The target was a carboxypeptidase regulatory-like domain-containing protein from Acinetobacter, possibly a single domain of it. Its binding site lay mostly on beta strands, with a few neighbouring loop residues, and mixed hydrophobic side chains with charged ones.

Target sequence: MPLKLIRNLPPKGKQIITTMNQNQGFGMVKGTTKQKGNTYSSVPVCIFRRDNRLLLWETTSKEDGSYFFRNLAVGLECFVIAFDPNKHFNALIQDRVIVK

Starting binder, a 125-residue nanobody (VHH): EVQLLESGGGEVQPGGSLRLSCAASGFTISNAITSWYRQAPGKQREWVSTIFILGMTYYAESVKGRFTISRDNAKNTLYLQMSSLRAEDTAVYYCAKLVLPEDSSTGRIVPSDYWGQGTLVTVKP

Here is the predicted structure of the unmutated complex.
């Protein structure tokens, strides 16, 4: 059976597929959560837009301590907070993180 | 002004259930990181559960599978549903709002929390 190519182009005068908010794009921020140089898994991590303190996303670091924030506008200046759930949610801030 | 008002505590039999409420004012609960803590007589205050802004939830190991944190955004209220209660769950329960730093330039901070007055849960022996 031949493949049928279906194209879902937006109608003229609408910008459905090209409309993104100012924080969305194809950039990402990644990192790792560690405690005294060792992998520290399952750590809550939040990323905020630096200029207005708007929360952009929240995640939990993986078994290897890695975390990702994807679909962010390239060039946004952010700060990232990692919370230690075993220390009453004491936090570490990484400031001036640029989405790449 | 940030205010947190806990209610719903009381006496309960082992294995019983209670739902605690925390009415928040002075901030929008769906835009905050909020937690439950408890303090048994003669012990340090201990963390119980936290709900993050987009709804991720975290629990102390001692309450996992028995307690559920939730919120009702229309009522601006945080909840703790407690089930399978044990004598060791006897404590004053507090809700708290985590305060994010005003200045993000520091590399490390201990976030401040706003606290309520507490509500007593007593699980009979």
């Amino acid at each position: 059976m031949p493949l049928k190519l279906i194209r879902n182009l937006p109608p003229k005068g609408k910008q459905i597929i090209t409309t993104m908010n100012q924080n969305q794009g194809f950039g990402m921020v990644k990192g790792t959560t560690k405690q005294k140089g060792n992998t520290y898994s399952s750590v809550p991590v939040c990323i905020f837009r630096r200029d207005n303190r708007l929360l952009l996303w929240e995640t939990t670091s993986k078994e290897d301590g890695s975390y990702f924030f994807r679909n962010l506008a390239v060039g946004l200046e952010c700060f990232v907070i990692a919370f230690d759930p075993n220390k009453h949610f004491n936090a570490l801030i990484q400031d001036r993180v640029i989405v790449k | 002004e940030v205010q947190l008002l806990e209610s719903g505590g009381g006496e309960v039999q082992p294995g019983g259930s209670l739902r605690l409420s925390c009415a928040a004012s002075g901030f929008t609960i769906s835009n905050a990181i909020t937690s439950w803590y408890r303090q048994a007589p003669g012990k340090q205050r201990e963390w119980v559960s936290t709900i993050f802004i987009l709804g991720m939830t975290y629990y102390a190991e001692s309450v996992k599978g028995r307690f559920t944190i939730s919120r009702d955004n229309a009522k601006n209220t945080l909840y703790l549903q407690m089930s399978s209660l044990r004598a060791e769950d006897t404590a004053v329960y507090y809700c708290a709002k985590l305060v994010l730093p005003e200045d993000s330039s520091t590399g490390r901070i201990v976030p401040s929390d706003y606290w309520g007055q507490g509500t007593l849960v007593t699980v009979k022996p």

All structures and binding outcomes here were computed, not measured. Numbering runs sequentially along each chain and follows no antibody scheme.

In the starting model, the binder's CDR2 loop made backbone hydrogen bonds to target Glu58 and set side chains against the surrounding strands. CDR3 reached from target Phe48 and Arg53 to Ile93 and Asp95. Binder Ile33 in CDR1 met target Phe83, and framework Trp47 rested on target Phe89.

Introducing p.Phe52Tyr into the binder lowered its predicted affinity. In CDR2, Phe52 had sat against target Pro44, Cys46, Phe83 and Phe89, and the tyrosine candidate could not be placed reliably. The added hydroxyl may have been costly to bury in this nonpolar patch. The starting design remained the running best.

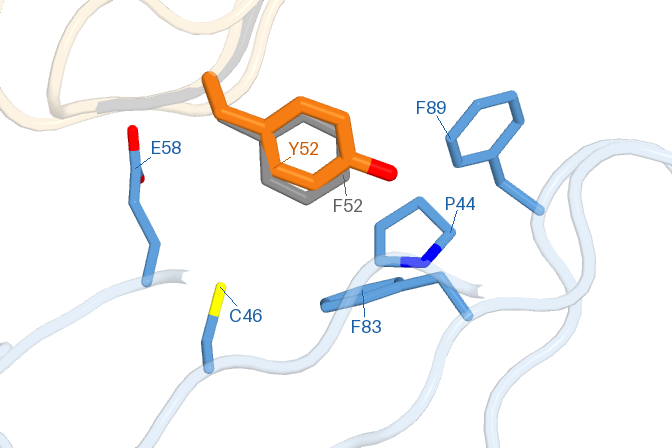
The p.Phe52Tyr candidate laid onto the earlier pose, with the old side chain gray, the new one orange, and target Pro44, Cys46, Glu58, Phe83 and Phe89 blue. Each close-up shows one of several predicted models, with close polar atoms joined by dashes; the text follows the consensus of the predictions, so the two can differ.

Predicted affinity for the p.Met56Ser + p.Leu100Phe candidate went up sharply. In CDR2, Met56 had lain against target Glu58 and Thr59, with a backbone hydrogen bond to Glu58, which serine only grazed. In CDR3, Leu100 had packed against target Phe48; phenylalanine also covered Arg53, Phe79 and Ile81 and kept the backbone bond to Arg53. The larger ring plausibly filled this surface better, although neither change was tested alone.

The pose also shifted. Binder Gly107 and Ile109 gained backbone hydrogen bonds to target Arg96 and Asp95, respectively. Binder Tyr58 lost its bond to target Thr60 and reached Phe89, which binder Thr50 no longer touched. Both changes were carried forward.

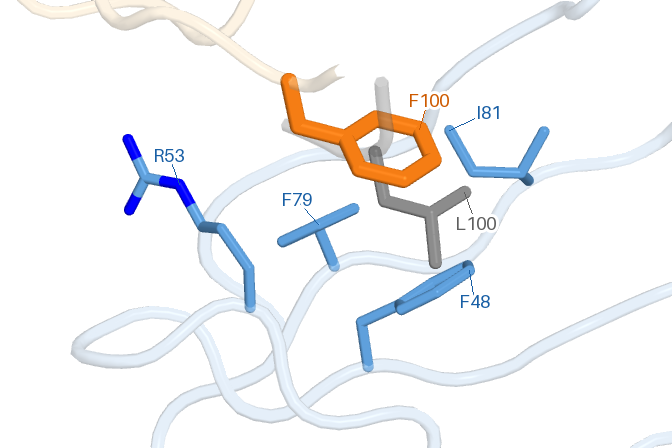
The p.Leu100Phe change among target Phe48, Arg53, Phe79 and Ile81, with the old binder laid onto the new pose.

Against the running best, p.Pro101Glu was computed to be weaker. Both proline and glutamate at this CDR3 position only brushed target Arg53, so the new charge gained no salt bridge. Binder Ile109 lost contact with target Ile93, suggesting that the rigid proline had helped shape the loop.

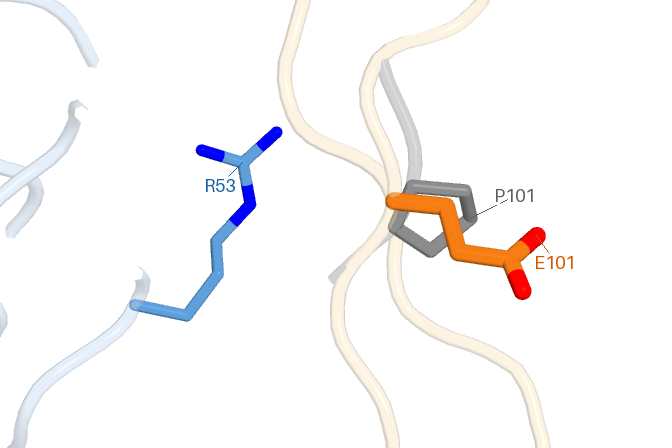
The p.Pro101Glu change beside target Arg53.

The p.Phe52His candidate was predicted to associate far less readily than the running best. Phe52 had been touching target Pro44, Cys46, Glu58 and Phe83, and histidine gave no dependable pose. Its ring was probably too polar for this mostly hydrophobic spot.

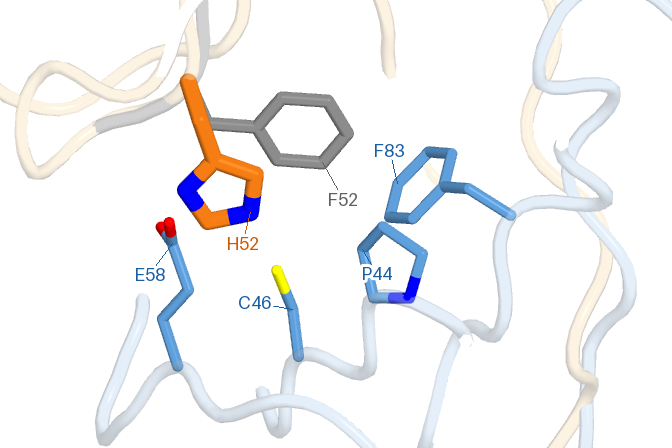
The p.Phe52His candidate on the earlier pose, with target Pro44, Cys46, Glu58 and Phe83.

Following p.Tyr58Gly + p.Glu102Asp, the complex showed greatly impaired binding in the model, and its geometry was uncertain. Tyr58 in CDR2 had covered target Pro44 and Phe89, while Glu102 in CDR3 had formed salt bridges with target Arg50 and Arg96. Glycine removed the ring and aspartate shortened the reach of the charge, so either could have contributed.

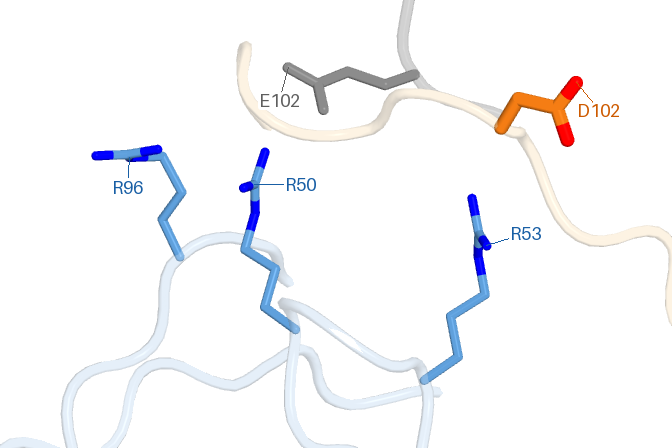
The p.Glu102Asp change near target Arg50, Arg53 and Arg96.

Introducing p.Arg108Val left predicted affinity about the same. In CDR3, arginine and valine alike made only glancing contact with target Arg50 and Asp95, so this side chain seemed to matter little. Binder Leu54 lost its backbone bond to target Glu58, and binder Tyr58 its contact with target Pro44, at no evident cost. The change was not kept.

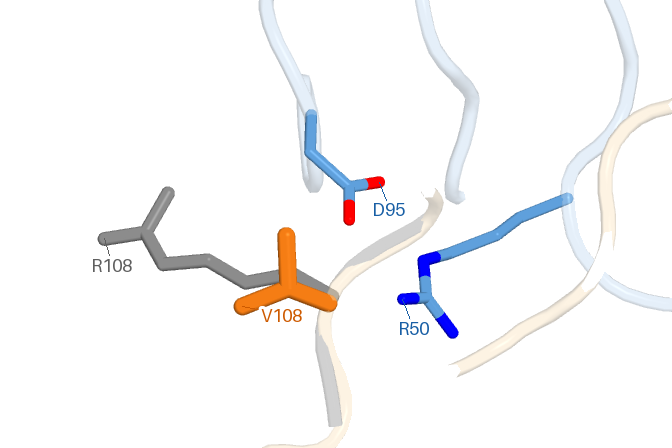
The p.Arg108Val change beside target Arg50 and Asp95.

Predicted affinity for p.Phe52Lys + p.Ile109Leu fell steeply, and no reliable pose emerged. Lysine put a charge where Phe52 had met target Pro44, Cys46 and Phe83, and nearby target Glu58 apparently did not compensate. Leucine reshaped a CDR3 side chain that had touched target Arg50, Arg53, Phe79, Ile93 and Asp95. This candidate could not separate the two effects.

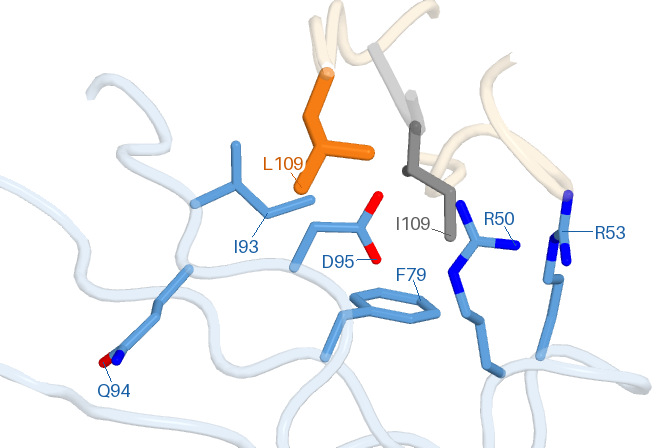
The p.Ile109Leu change on the earlier pose, with target Arg50, Arg53, Phe79, Ile93 and Asp95.

Compared with the running best, p.Tyr58Ser was modelled as much weaker, with no trustworthy placement. Serine retained a hydroxyl but lacked the ring that had spanned target Pro44 and Phe89, which suggested that tyrosine's broad packing surface was what mattered.

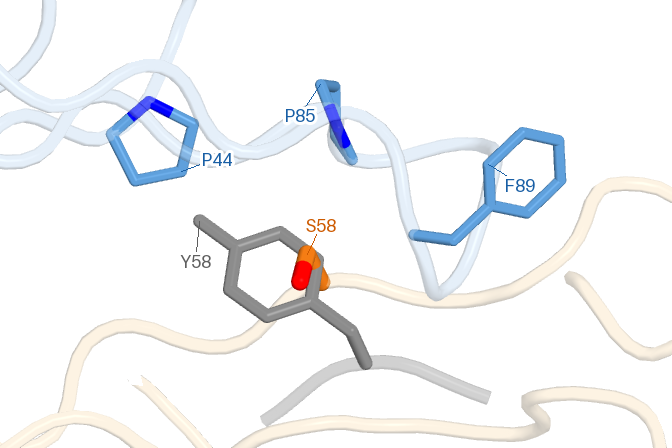
The p.Tyr58Ser change near target Pro44, Pro85 and Phe89.

The p.Phe52Tyr + p.Phe100Leu candidate was expected to associate much less readily than the running best, and its pose was unresolved. It brought a hydroxyl to the patch around target Cys46 and Phe83 and removed the ring covering target Phe48, Arg53, Phe79 and Ile81. Tyrosine had already been unfavorable in the starting design, and the smaller leucine may have added to the loss.

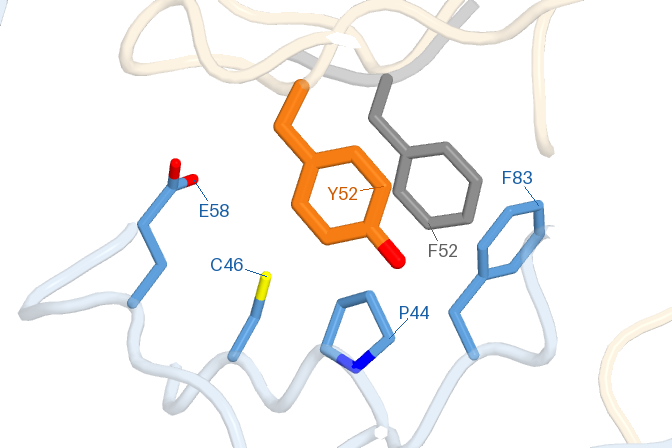
The p.Phe52Tyr change among target Pro44, Cys46, Glu58 and Phe83.

After p.Tyr58Ile + p.Phe100Val, computed binding was severely impaired and the binder had no clear placement. Both new side chains were hydrophobic, but smaller and branched near the backbone. They probably could not replace the rings lying on target Pro44 and Phe89 and around target Phe48 and Phe79, though each one's share was unknown.

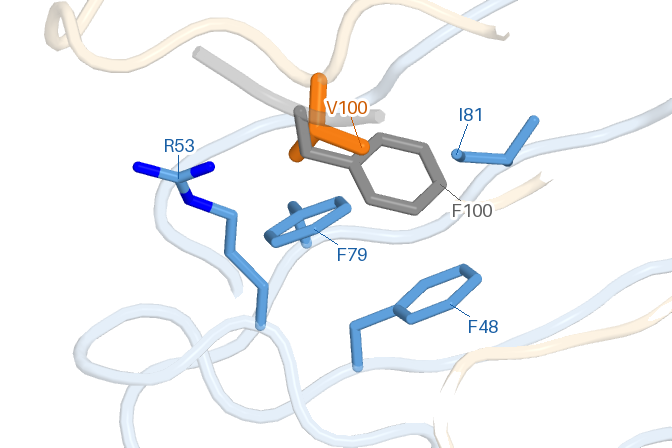
The p.Phe100Val change among target Phe48, Arg53, Phe79 and Ile81.

Introducing p.Ile109Arg greatly lowered predicted affinity and left the pose in doubt. Ile109 had nestled against target Phe79 and Ile93, alongside Arg50, Arg53 and Asp95. A long, positively charged side chain likely disturbed that packing and was repelled by the two target arginines.

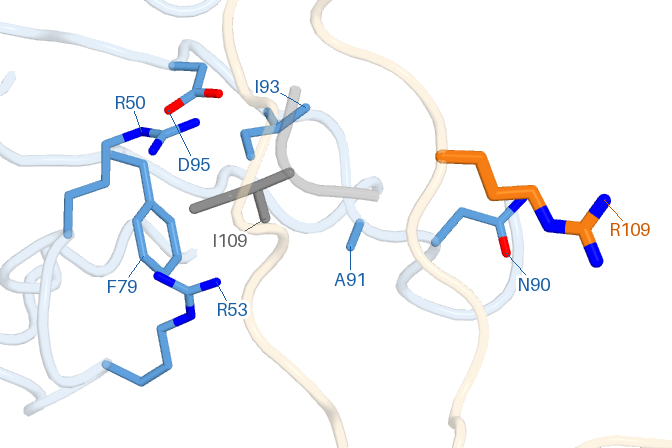
The p.Ile109Arg candidate on the earlier pose, with target Arg50, Arg53, Phe79, Ile93 and Asp95.

Predicted affinity for p.Thr57Ile went up. Neither threonine nor isoleucine at this CDR2 position touched the target consistently, so direct contacts did not explain the result. Nearby binder Leu54 gained packing against target Leu55, perhaps through a small adjustment of the loop. This candidate became the running best.

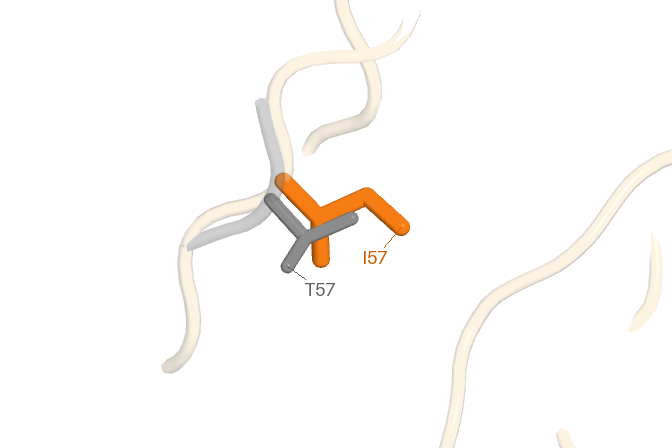
The p.Thr57Ile change, with no target residue close enough to draw.

Set against the running best, p.Ile109Leu was predicted to be weaker. Leucine kept the contacts with target Arg50, Arg53, Phe79 and Asp95, including the backbone bond to Asp95, but no longer reached Ile93. Binder Glu102 also lost its salt bridge to target Arg50. Because leucine and isoleucine are isomers, the position of the branch seemed to matter.

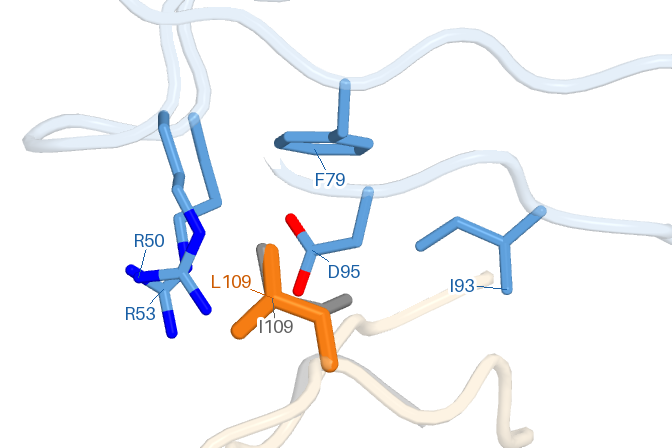
The p.Ile109Leu change among target Arg50, Arg53, Phe79, Ile93 and Asp95.

The p.Phe52Leu candidate was computed to associate more readily than the running best. Phenylalanine had contacted target Pro44, Cys46 and Phe83, whereas leucine met Glu58 and Phe83. Binder Ile33 gained contact with target Phe48, binder Thr50 regained target Phe89, and binder Ser56 formed a hydrogen bond to target Glu58. A smaller side chain that was still nonpolar may have let its neighbours settle closer. The change was carried forward.

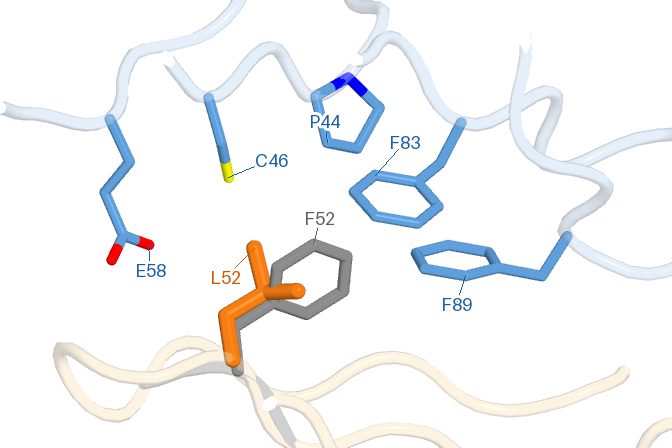
The p.Phe52Leu change among target Pro44, Cys46, Glu58, Phe83 and Phe89.

Following p.Ile33Tyr + p.Ile53Lys, modelled binding was far poorer, with no convincing pose. Ile33 in CDR1 had rested on target Phe48 and Phe83, and Ile53 in CDR2 on target Phe48 and Leu55. Tyrosine's bulk, lysine's charge or both may have disrupted this hydrophobic cluster.

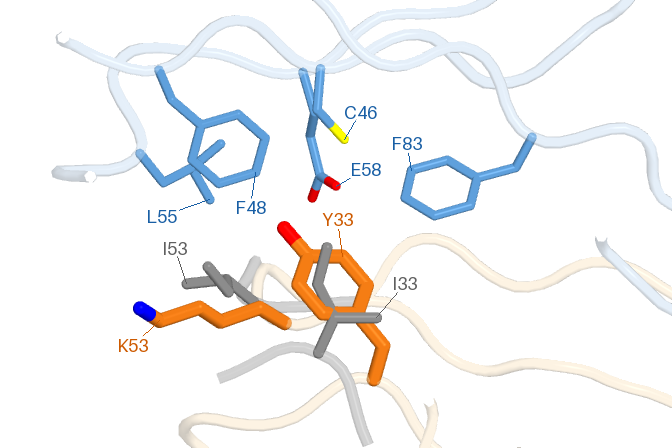
The p.Ile33Tyr + p.Ile53Lys changes near target Cys46, Phe48, Leu55, Glu58 and Phe83.

Introducing p.Glu102Asp + p.Gly107Ala sharply reduced predicted affinity, and the complex could not be modelled with confidence. In the running best, Glu102 paired with target Arg50, and the Gly107 backbone bonded to target Arg50 and Arg96. A shorter acid or an added methyl could each have upset how CDR3 met these arginines.

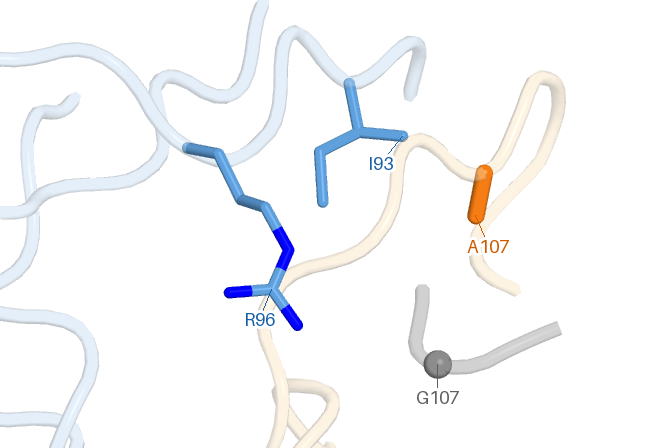
The p.Gly107Ala change on the earlier pose, with target Ile93 and Arg96.

Predicted affinity for p.Leu52Asn dropped steeply, with no settled pose. Asparagine is close to leucine in size, but offered a polar amide where leucine had packed against target Glu58 and Phe83. Small size alone therefore seemed insufficient here without hydrophobic character.

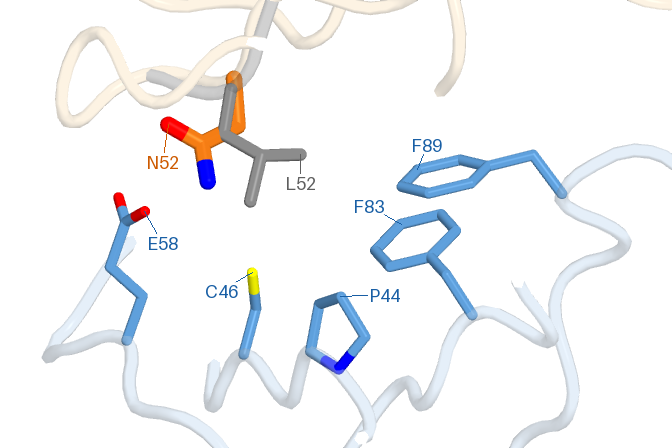
The p.Leu52Asn candidate on the earlier pose, with target Pro44, Cys46, Glu58, Phe83 and Phe89.

Relative to the running best, p.Leu54Met + p.Phe100Leu was computed to be much weaker. In CDR2, Leu54 had touched target Leu55, Trp57 and Glu58, with a backbone bond to Glu58; methionine retained only the Leu55 contact. Leu100 still met target Phe48, Arg53 and Phe79 but lost Ile81 and the backbone bond to Arg53. Binder Ile33 and Ile109 also parted from target Phe48 and Arg53, respectively. Contacts thinned at both changed positions, so neither could be singled out.

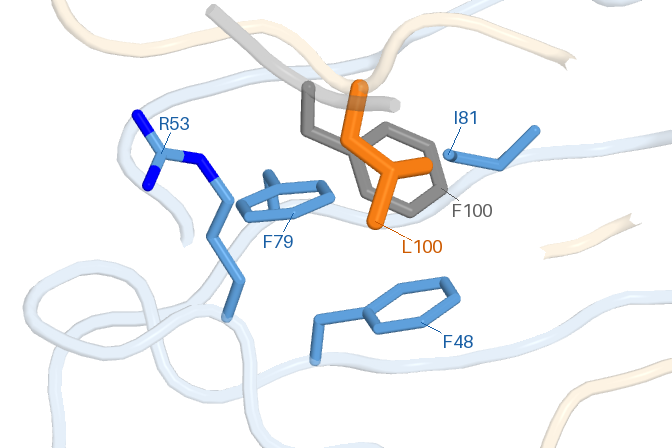
The p.Phe100Leu change among target Phe48, Arg53, Phe79 and Ile81.

The p.Gly107Ala candidate was predicted to associate far less readily than the running best and could not be positioned reliably. Glycine may have allowed a backbone shape or close approach needed for the hydrogen bonds to target Arg50 and Arg96. Alanine alone was enough for a large loss, leaving the effect of p.Glu102Asp undetermined.

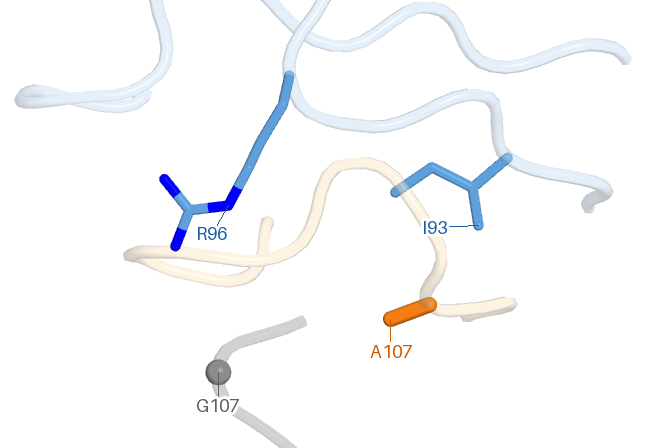
The p.Gly107Ala candidate on the earlier pose, beside target Ile93 and Arg96.

The best design overall carried p.Phe52Leu + p.Met56Ser + p.Thr57Ile + p.Leu100Phe. It was predicted to bind far better than the starting design, with a confidently modelled interface.

Final sequence: EVQLLESGGGEVQPGGSLRLSCAASGFTISNAITSWYRQAPGKQREWVSTILILGSIYYAESVKGRFTISRDNAKNTLYLQMSSLRAEDTAVYYCAKLVFPEDSSTGRIVPSDYWGQGTLVTVKP

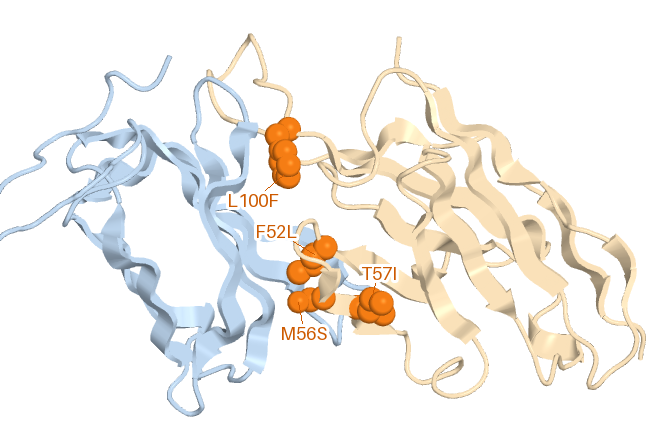
The whole final complex, with the target pale blue, the binder pale orange and the side chains that differ from the start as orange spheres.

The predictions favored well-fitted hydrophobic side chains across the target's strands. At binder position 52, against target Phe83, leucine was preferred to phenylalanine, and every candidate with a more polar residue fared worse. Position 109, beside target Phe79 and Ile93, favored isoleucine over leucine and especially over arginine. Binder Tyr58 supplied a ring for target Pro44 and Phe89, and binder Phe100 one for target Phe48, Arg53, Phe79 and Ile81, although position 100 was only ever changed alongside another. Binder Ile33, Ile53 and Leu54, also changed only in pairs, completed the packing around target Phe48 and Leu55. Binder Ile57 was favored without steady contact of its own.

Around this core, the favored design made hydrogen bonds from binder Ser56 and the Leu54 backbone to target Glu58, and a salt bridge from binder Glu102 to target Arg50. It kept Pro101 and Gly107, probably for the shape of CDR3, while position 108 tolerated valine. The predictions argued against placing polar or charged groups on the hydrophobic patches, shrinking the rings at binder positions 58 and 100, or adding even a methyl at position 107.